# Covering a Greasy, Acidic Face

How does a small protein hold a surface that is oily in one place and negatively charged right beside it? This site poses that problem: a helix with both greasy and acidic side chains, flanked by loops with more oily residues. A binder needs nonpolar bulk for the first and positive or hydrogen-bonding groups for the second, each in the right place.

The target is a UBC core domain-containing protein from Mesangiospermae, the flowering plants' main group. The binder is a 71-residue minibinder. Every structure and every binding outcome here is computed, not measured at the bench.

Target sequence: MALGSGSSVVVPRNFRLLEELERGEKGIGDGTVSYGMDDGDDIYMRSWTGTIIGPHNSVHEGRIYQLKLFCDKDYPVKPPSVRFHSRINMSCVNHETGVVEPKKFGLLGSWQSEYTMEDILTQLKKEMAAPQNRKLVQPPEGTYF

Starting binder: MKKYSKKELKKLEKERLKERLERQIKYFPAYLEFFIEEVESGEIERSEENMNHFKKFSKKLVRKIEELKKL

The predicted pose of the binder on its target:
């Protein structure tokens, strides 16, 4: 990849995150995915909490999942770190830590600077209903990593 | 589940919009100021493209203030 090609250098990090903050506050689609900034006083906008409502026709249906997303200084050139706080059994999620593993989740593993936290949460919700996750036994609702 | 009348739903929507605008107007200036500090320190290049982003977000702040006044 050449310098400047497909990177987020075009949009400064703080404005990219300010756009994402605005969008999260306005509300996304039907509300089954949402996110917000954890610390309103953090000018670097690093720590975020996401929420996914488990999709219909999945073993996750109706459950509310909290996730942590961390946008380090190199975001959005590099992806955020993503981990589930609510326990979940899902193919791309490390069973012991809750970390969404980039090698098993294409948005993080083949990151493009134009991808957003909304894209991550939306794709995670979609994968909850995917065949590889369809019959996985889930931990008790309301448990955490 | 409580059902809201059409009138009640519009009131709730207006109230949520007002609260959102008030929060945004409060925090937007800090991020605009931080961008300028980063340009002055050299963390962000002073380029036409970067300054156009600053202008875009500054205009967003003005629009938010105008929207709030109409509520």
């Amino acid at each position: 990849m050449a310098l400047g090609s497909g990177s987020s250098v075009v949009v400064p990090r703080n404005f990219r995150l300010l756009e994402e903050l605005e969008r999260g506050e306005k509300g996304i689609g039907d509300g089954t995915v949402s996110y917000g900034m954890d610390d309103g006083d953090d000018i670097y906008m690093r720590s975020w909490t996401g929420t996914i409502i488990g999709p219909h026709n999945s073993v996750h249906e109706g459950r509310i999942y909290q996730l942590k997303l961390f946008c380090d200084k190199d975001y959005p050139v590099k992806p955020p770190s993503v981990r589930f706080h609510s326990r979940i059994n899902m193919s791309c999620v490390n069973h012991e830590t809750g970390v969404v593993e980039p090698k098993k989740f294409g948005l993080l593993g083949s990151w493009q600077s134009e991808y957003t936290m909304e894209d991550i949460l939306t794709q995670l919700k979609k994968e909850m209903a995917a065949p590889q996750n369809r019959k996985l036994v889930q931990p008790p609702e309301g448990t955490y990593f | 589940m409580k059902k809201y009348s059409k009138k009640e739903l519009k009131k709730l929507e207006k109230e949520r919009l007002k609260e959102r605008l008030e929060r945004q107007i409060k925090y937007f200036p800090a991020y605009l100021e931080f961008f300028i500090e980063e340009v002055e320190s050299g963390e962000i290049e002073r380029s036409e493209e970067n300054m156009n982003h600053f202008k875009k977000f500054s205009k967003k702040l003005v629009r938010k203030i105008e929207e709030l006044k109409k509520l």

The binder lays two helices on the target. In helix 1, R23, Q24 and Y27 meet the target's E25, while F28 and Y31 cover L18. In helix 2, H53, F54 and F57 gather around F15, and K56, K60 and K64 pair with the acids E19 and E22. This is our first template; a mutant replaces it only if predicted to bind better.

## F to M at position 34, H to Y at position 53

Problem: F34, in helix 1, packs against the target's I43 and Y44. H53, in helix 2, packs against V11, P12 and F15. Is the mutant with both swaps worse at binding than the template?

Solution: Yes, it is predicted to be worse, and the template stays. M34 keeps Y44 but loses I43, while Y53 keeps all three neighbours. Contacts from R20 to K26 and from E38 to N14 also vanish. These are modest losses, and they don't show which swap matters.

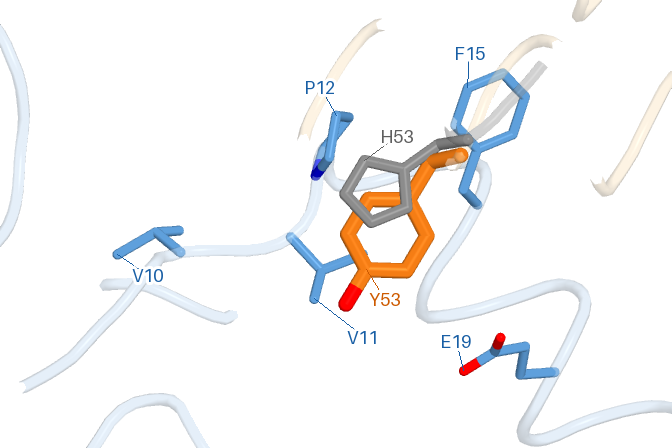
Close-up of H to Y at position 53, near the target's V11, P12 and F15; old side chain gray, new one orange, target residues blue. Throughout, dashed lines are the polar contacts of just the one model drawn; the text goes by what most predictions agree on, which may be fewer bonds.

## Y to L at position 31, K to H at position 60

Problem: Y31 packs on L18, I43 and M45 from helix 1. K60, in helix 2, forms a salt bridge with E22. We must decide which designs to keep, so may I ask whether this mutant should bind worse than the template?

Solution: Yes, far worse by prediction, so the template stands. The model finds no pose it trusts, leaving no new contacts to read. One plausible factor is charge: histidine is mostly neutral at ordinary pH, a poor stand-in for lysine beside an acid.

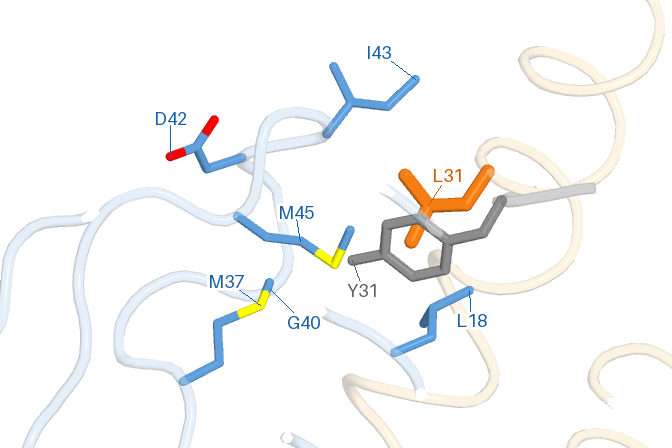
Close-up of Y to L at position 31, with the target's L18, I43 and M45.

## R to M at position 20, Y to H at position 31, F to Y at position 57

Problem: In helix 1, R20 packs on E25 and K26, and Y31 on L18, I43 and M45. In helix 2, F57 packs on F15, L18 and E19. What do the three swaps do to the strength of the complex?

Solution: They strengthen it, the model predicts, and this mutant becomes the template. M20 and H31 keep their neighbours, and the backbone at 31 now hydrogen-bonds to N14. Y57 gives up L18 but hydrogen-bonds to E19, and R16 reaches the backbone of E25 and K26. Perhaps a polar group on the ring at 57 helps beside an acid, though the swaps aren't separated.

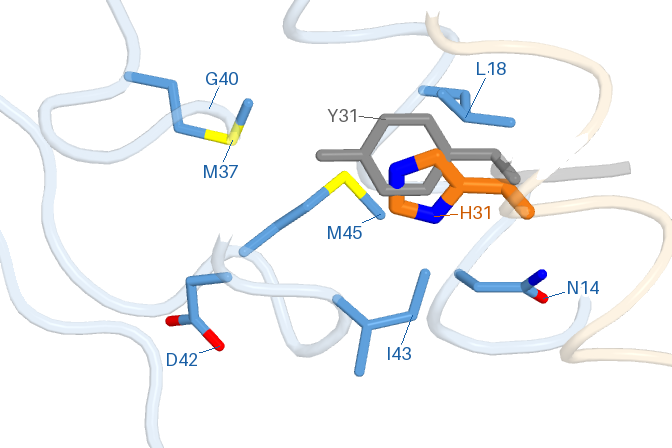
Close-up of Y to H at position 31, among the target's N14, L18, I43 and M45.

## Y to L at position 27, K to E at position 56

Problem: Y27, in helix 1, packs on L18, L21 and E25 and hydrogen-bonds to E25. K56, in helix 2, forms a salt bridge with E19. Is this mutant worse at binding than the template?

Solution: Yes, much worse by prediction, and it is dropped. No reliable pose emerges, so the contacts can't be compared. A likely contributor is E56, which puts a negative charge where a positive one had faced E19.

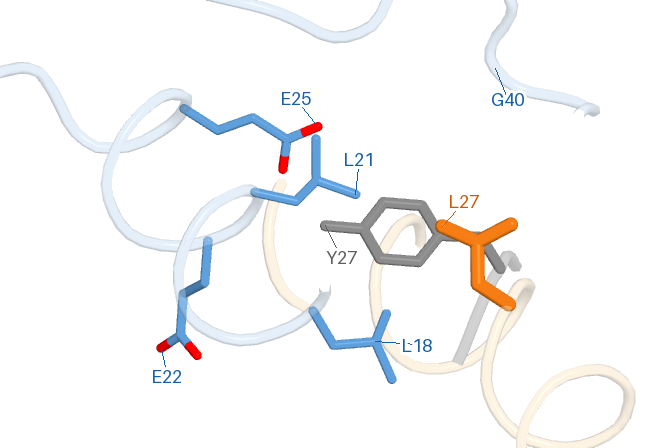
Close-up of Y to L at position 27, with the target's L18, L21 and E25.

## R to I at position 23, H to I at position 53

Problem: R23, in helix 1, forms a salt bridge with E25. H53, in helix 2, packs on V11, P12 and F15. Should we expect this double mutant to bind worse than the template?

Solution: Yes, far worse, according to the prediction; the template is kept. Again the model can't place the binder with confidence. Isoleucine carries no charge, so losing the partner for E25 may be part of the trouble.

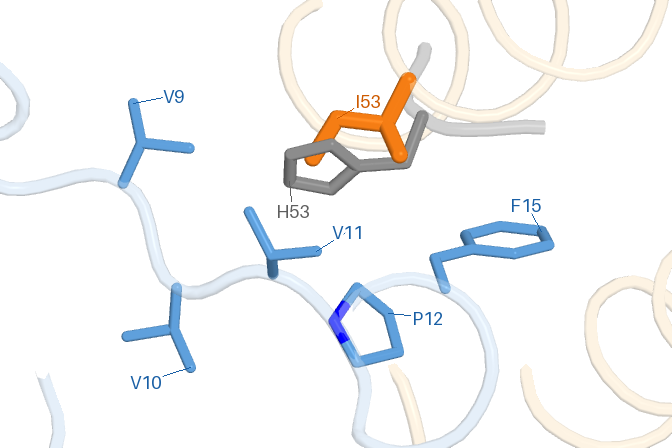
Close-up of H to I at position 53, near the target's V11, P12 and F15.

## M to F at position 20, Q to D at position 24

Problem: Both sites are in helix 1. M20 packs on E25 and K26, and Q24 hydrogen-bonds to E25. What do the swaps do to the strength of the complex?

Solution: They weaken it, by prediction, so the template remains. F20 holds only E25, and D24 sits close to E22 and E25. Y27 gains M37 and G40 but loses L18 and its hydrogen bond to E25. The probable reason is repulsion between D24 and the two acids.

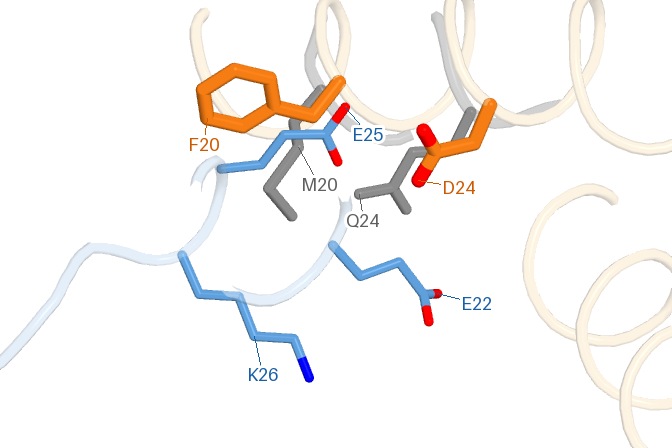
Close-up of Q to D at position 24 and M to F at position 20, beside the target's E22, E25 and K26.

## K to F at position 56, Y to H at position 57

Problem: These neighbours are in helix 2. K56 pairs with E19, while Y57 packs on F15 and E19 and hydrogen-bonds to E19. Is the mutant worse at binding than the template?

Solution: No, it is predicted to be better, and it becomes the template. H57 keeps every contact Y57 had, whereas F56 touches nothing steadily. On paper a salt bridge has gone and nothing replaces it, so the contacts don't explain the gain.

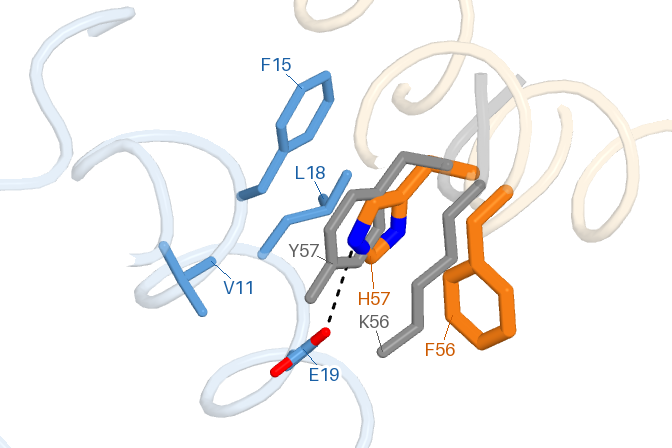
Close-up of Y to H at position 57 and K to F at position 56, with the target's F15, L18 and E19.

## R to E at position 16, H to M at position 31, H to R at position 53

Problem: In helix 1, R16 grazes E25 and K26, and H31 packs on L18, I43 and M45, with its backbone bonded to N14. In helix 2, H53 packs on V11, P12 and F15 and hydrogen-bonds to the backbone of V10. May I ask whether this mutant should bind worse than the template?

Solution: Yes, worse by prediction, and the template holds. M31 keeps the backbone bond and packs on N14, L18, Y44 and M45; R53 packs on V11 and F15 and pairs with E19. E16 makes no steady contact. A negative charge at 16, near an acidic stretch, is one suspect.

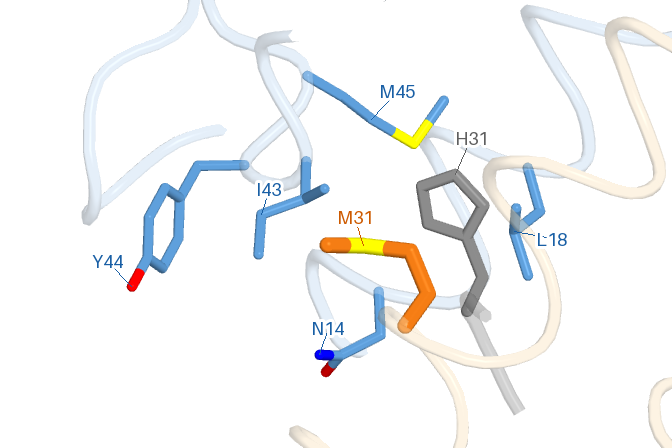
Close-up of H to M at position 31, with the target's N14, L18, I43, Y44 and M45.

## E to F at position 49, K to S at position 64

Problem: Both sites are in helix 2. E49 packs on V9, and K64 forms a salt bridge with E22. What do the swaps do to the strength of the complex?

Solution: They weaken it greatly, the model predicts, so the template stays. F49 adds V10 and V11 to its contacts, but S64 has no steady partner. Perhaps the extra greasy contact can't repay the lost charge pair, though the two swaps came together.

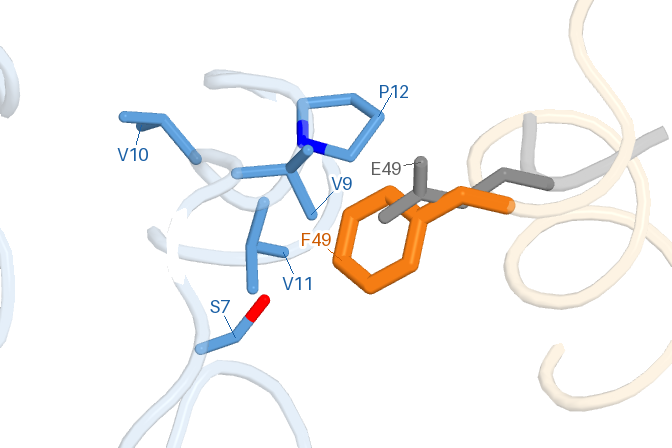
Close-up of E to F at position 49, beside the target's V9, V10 and V11.

## R to A at position 16, A to G at position 30, F to L at position 34

Problem: All three sites are in helix 1. R16 grazes E25 and K26, A30 brushes I43, and F34 packs on I43 and Y44. Is this mutant worse at binding than the template?

Solution: Yes, it is predicted to be worse, and it isn't carried forward. L34 keeps both neighbours and G30 still brushes I43, but A16 touches nothing steadily, and H53 loses its bond to V10's backbone. Glycine tends to loosen helices, which may contribute.

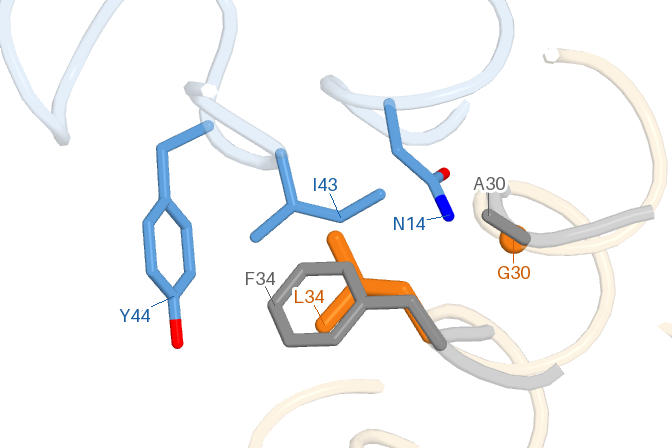
Close-up of F to L at position 34 and A to G at position 30, near the target's I43 and Y44.

## Y to N at position 27, H to V at position 31, L to Y at position 32

Problem: Here helix 1 changes at three places. Y27 packs on L18, L21 and E25 and hydrogen-bonds to E25; H31 covers L18, I43 and M45; L32 packs on F15. Should this mutant bind worse than the template?

Solution: Yes, far worse by prediction, and the template survives. The model offers no dependable pose. Asparagine is small and polar, so it probably fills tyrosine's greasy surroundings poorly, but no single swap can be blamed.

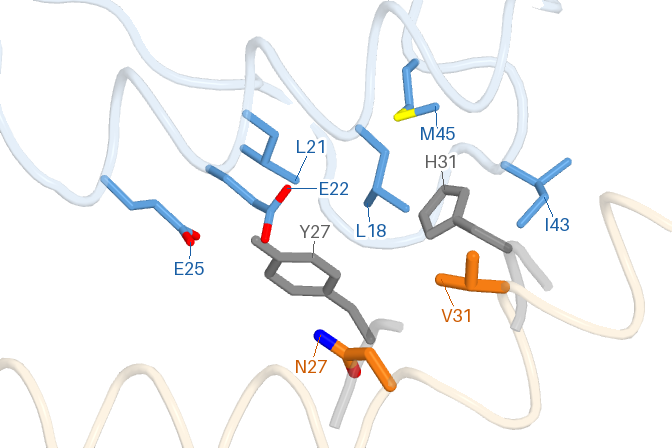
Close-up of H to V at position 31 and Y to N at position 27, laid onto the earlier design's pose, with the target's L18, L21, E25, I43 and M45.

## H to M at position 31, F to L at position 34, H to R at position 53

Problem: H31 packs on L18, I43 and M45, F34 on I43 and Y44, and H53 on V11, P12 and F15. Two of these swaps have appeared before, alongside E16. What does the new trio do to the strength of the complex?

Solution: It strengthens it, by prediction, and this mutant is the new template. M31 packs on N14, L18, Y44 and M45, L34 on Y44, and R53 on V11 and F15. K26 now hydrogen-bonds to G40's backbone, and Y27 reaches M37. Methionine's flexible, nonpolar chain plausibly suits the oily patch at 31. Compared with the earlier trio, either losing E16 or gaining L34 makes the difference.

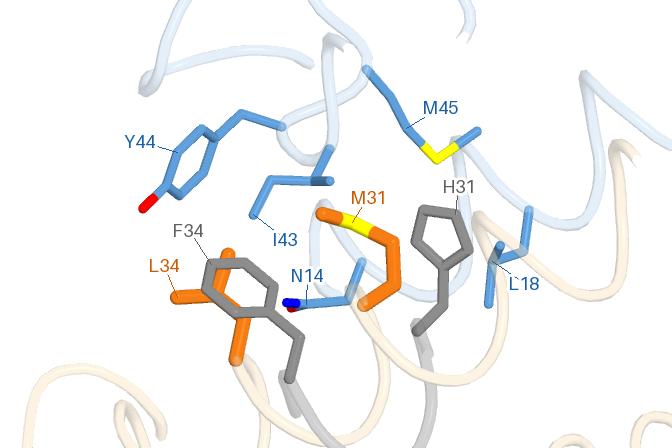
Close-up of H to M at position 31 and F to L at position 34, with the target's N14, L18, I43, Y44 and M45.

## F to A at position 35, E to K at position 45, K to R at position 60

Problem: F35, in helix 1, packs on N14 and F15. E45, in the loop, has no steady contact. K60, in helix 2, packs on E22 and forms a salt bridge with it. Is this mutant worse at binding than the template?

Solution: Yes, far worse by prediction; the template stays. No trustworthy pose appears. Arginine keeps the positive charge at 60, so suspicion leans towards alanine at 35, which is much smaller than phenylalanine.

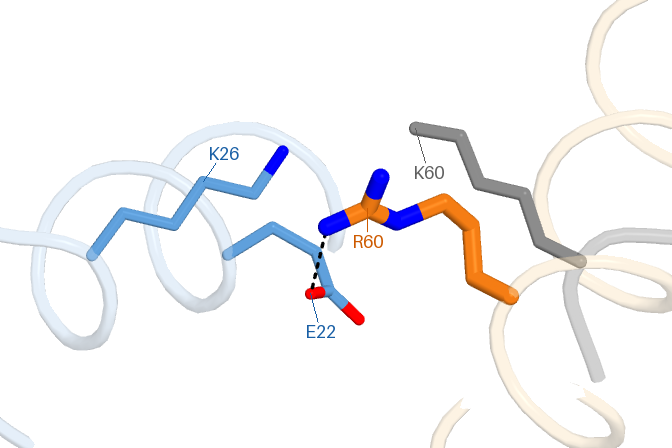
Close-up of K to R at position 60, with the target's E22 and K26.

## M to R at position 20, F to A at position 54

Problem: M20, in helix 1, packs on E25, and F54, in helix 2, packs on F15. May I ask whether this mutant should bind worse than the template?

Solution: Yes, far worse, the model predicts, so nothing changes. The pose is too uncertain to read. The starting design already had arginine at 20, so the lost aromatic bulk at 54 looks the likelier cause.

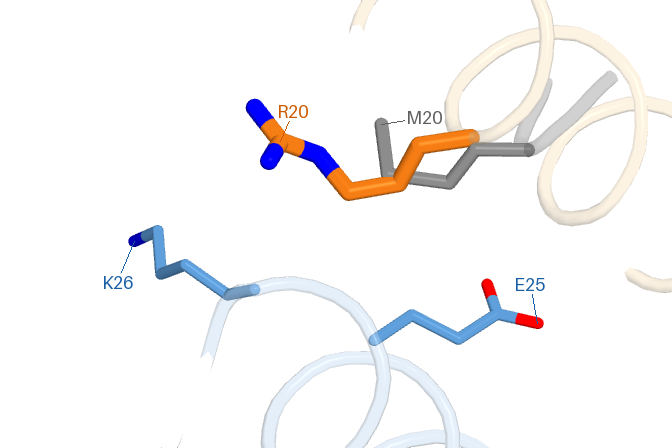
Close-up of M to R at position 20, beside the target's E25 and K26.

## Y to L at position 27, F to L at position 28

Problem: These neighbours are in helix 1. Y27 now packs on L21, M37, G40, I43 and M45 and hydrogen-bonds to D39's backbone; F28 packs on L18 and E22. What do two leucines do to the strength of the complex?

Solution: They weaken it severely, by prediction, and the template is kept. L27 retains only I43, and L28 only L18. Leucine is smaller than either ring and can't make tyrosine's side-chain hydrogen bond, which fits the loss.

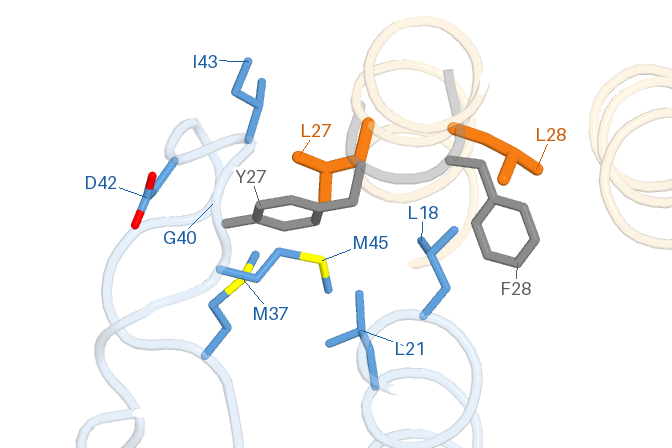
Close-up of Y to L at position 27 and F to L at position 28, among the target's L18, L21, M37, G40, I43 and M45.

## F to H at position 28, E to A at position 38

Problem: Both sites are in helix 1. F28 packs on L18 and E22, and E38 hydrogen-bonds to N14. Is this mutant worse at binding than the template?

Solution: Yes, it is predicted to be far worse, and the template remains. H28 keeps L18 but not E22, A38 touches nothing steadily, and I44 loses P12. Histidine is more polar than phenylalanine, a likely handicap against L18, though A38 may share the blame.

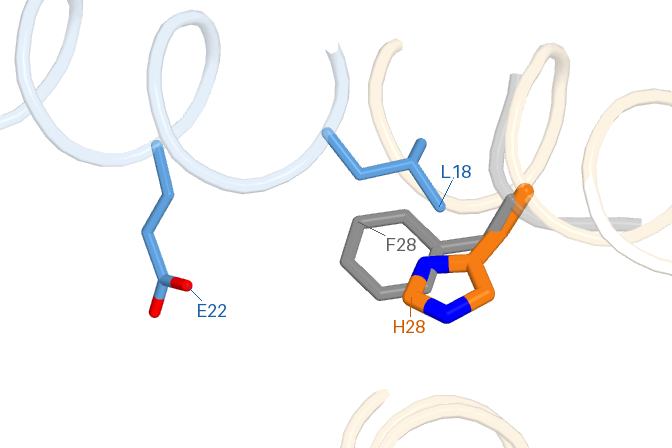
Close-up of F to H at position 28, with the target's L18 and E22.

## Q to M at position 24, I to V at position 44, H to N at position 57

Problem: Q24, in helix 1, packs on L21 and hydrogen-bonds to E25. I44, in the loop, packs on P12. H57, in helix 2, packs on F15, L18 and E19 and hydrogen-bonds to E19. Should this mutant bind worse than the template?

Solution: Yes, far worse by prediction, so the template stands. No confident pose survives. Asparagine has no aromatic ring to lay against F15 and L18, which may matter, but methionine at 24 also gives up a hydrogen bond.

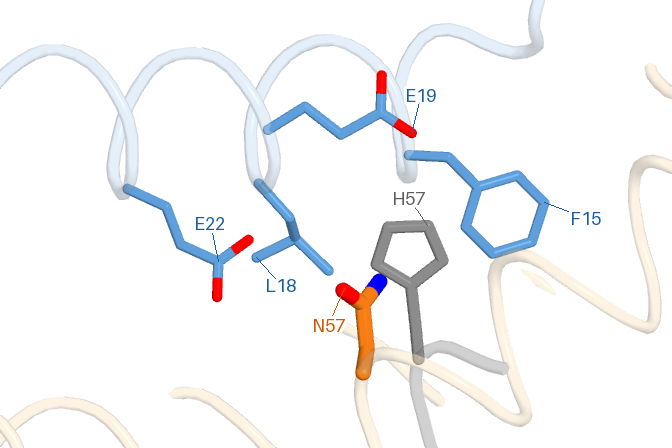
Close-up of H to N at position 57, laid onto the earlier design's pose, with the target's F15, L18 and E19.

## The design that remains

The best design is the template set by M31, L34 and R53, which also carries M20, F56 and H57. It is predicted to bind far better than the starting design.

Final binder: MKKYSKKELKKLEKERLKEMLERQIKYFPAMLELFIEEVESGEIERSEENMNRFKFHSKKLVRKIEELKKL

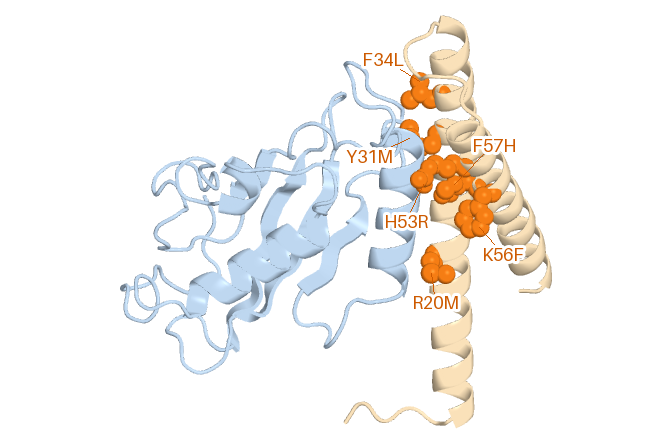
The whole final complex, target pale blue and binder pale orange, with the side chains that differ from the start as orange spheres.

## What does this target want from a binder?

The predictions favor a greasy core edged with positive charge. In helix 1, keep tyrosine at 27 and phenylalanine at 28: every mutant that changes either is predicted to be far worse, though always with a companion swap. Position 31 is more forgiving, since histidine and then methionine both appear in improved designs. Aromatic bulk at 35 and 54 also looks valuable, judging from one combined mutant each.

For the acids, the predictions favor R23 facing E25, and K60 and K64 facing E22. Q24 can hydrogen-bond to E25 without adding negative charge. At 57, a ring that can also hydrogen-bond to E19 appears in both improved versions. Position 56 needs no lysine, since phenylalanine there is part of a better design.

What should we avoid? Above all, new acids near E19, E22 and E25: the mutants with glutamate at 16 or 56, or aspartate at 24, are all predicted to be worse. Small or polar replacements at the aromatic positions of helix 1 are also poor bets. Because nearly all these swaps came in groups, each lesson is a lead to test one change at a time.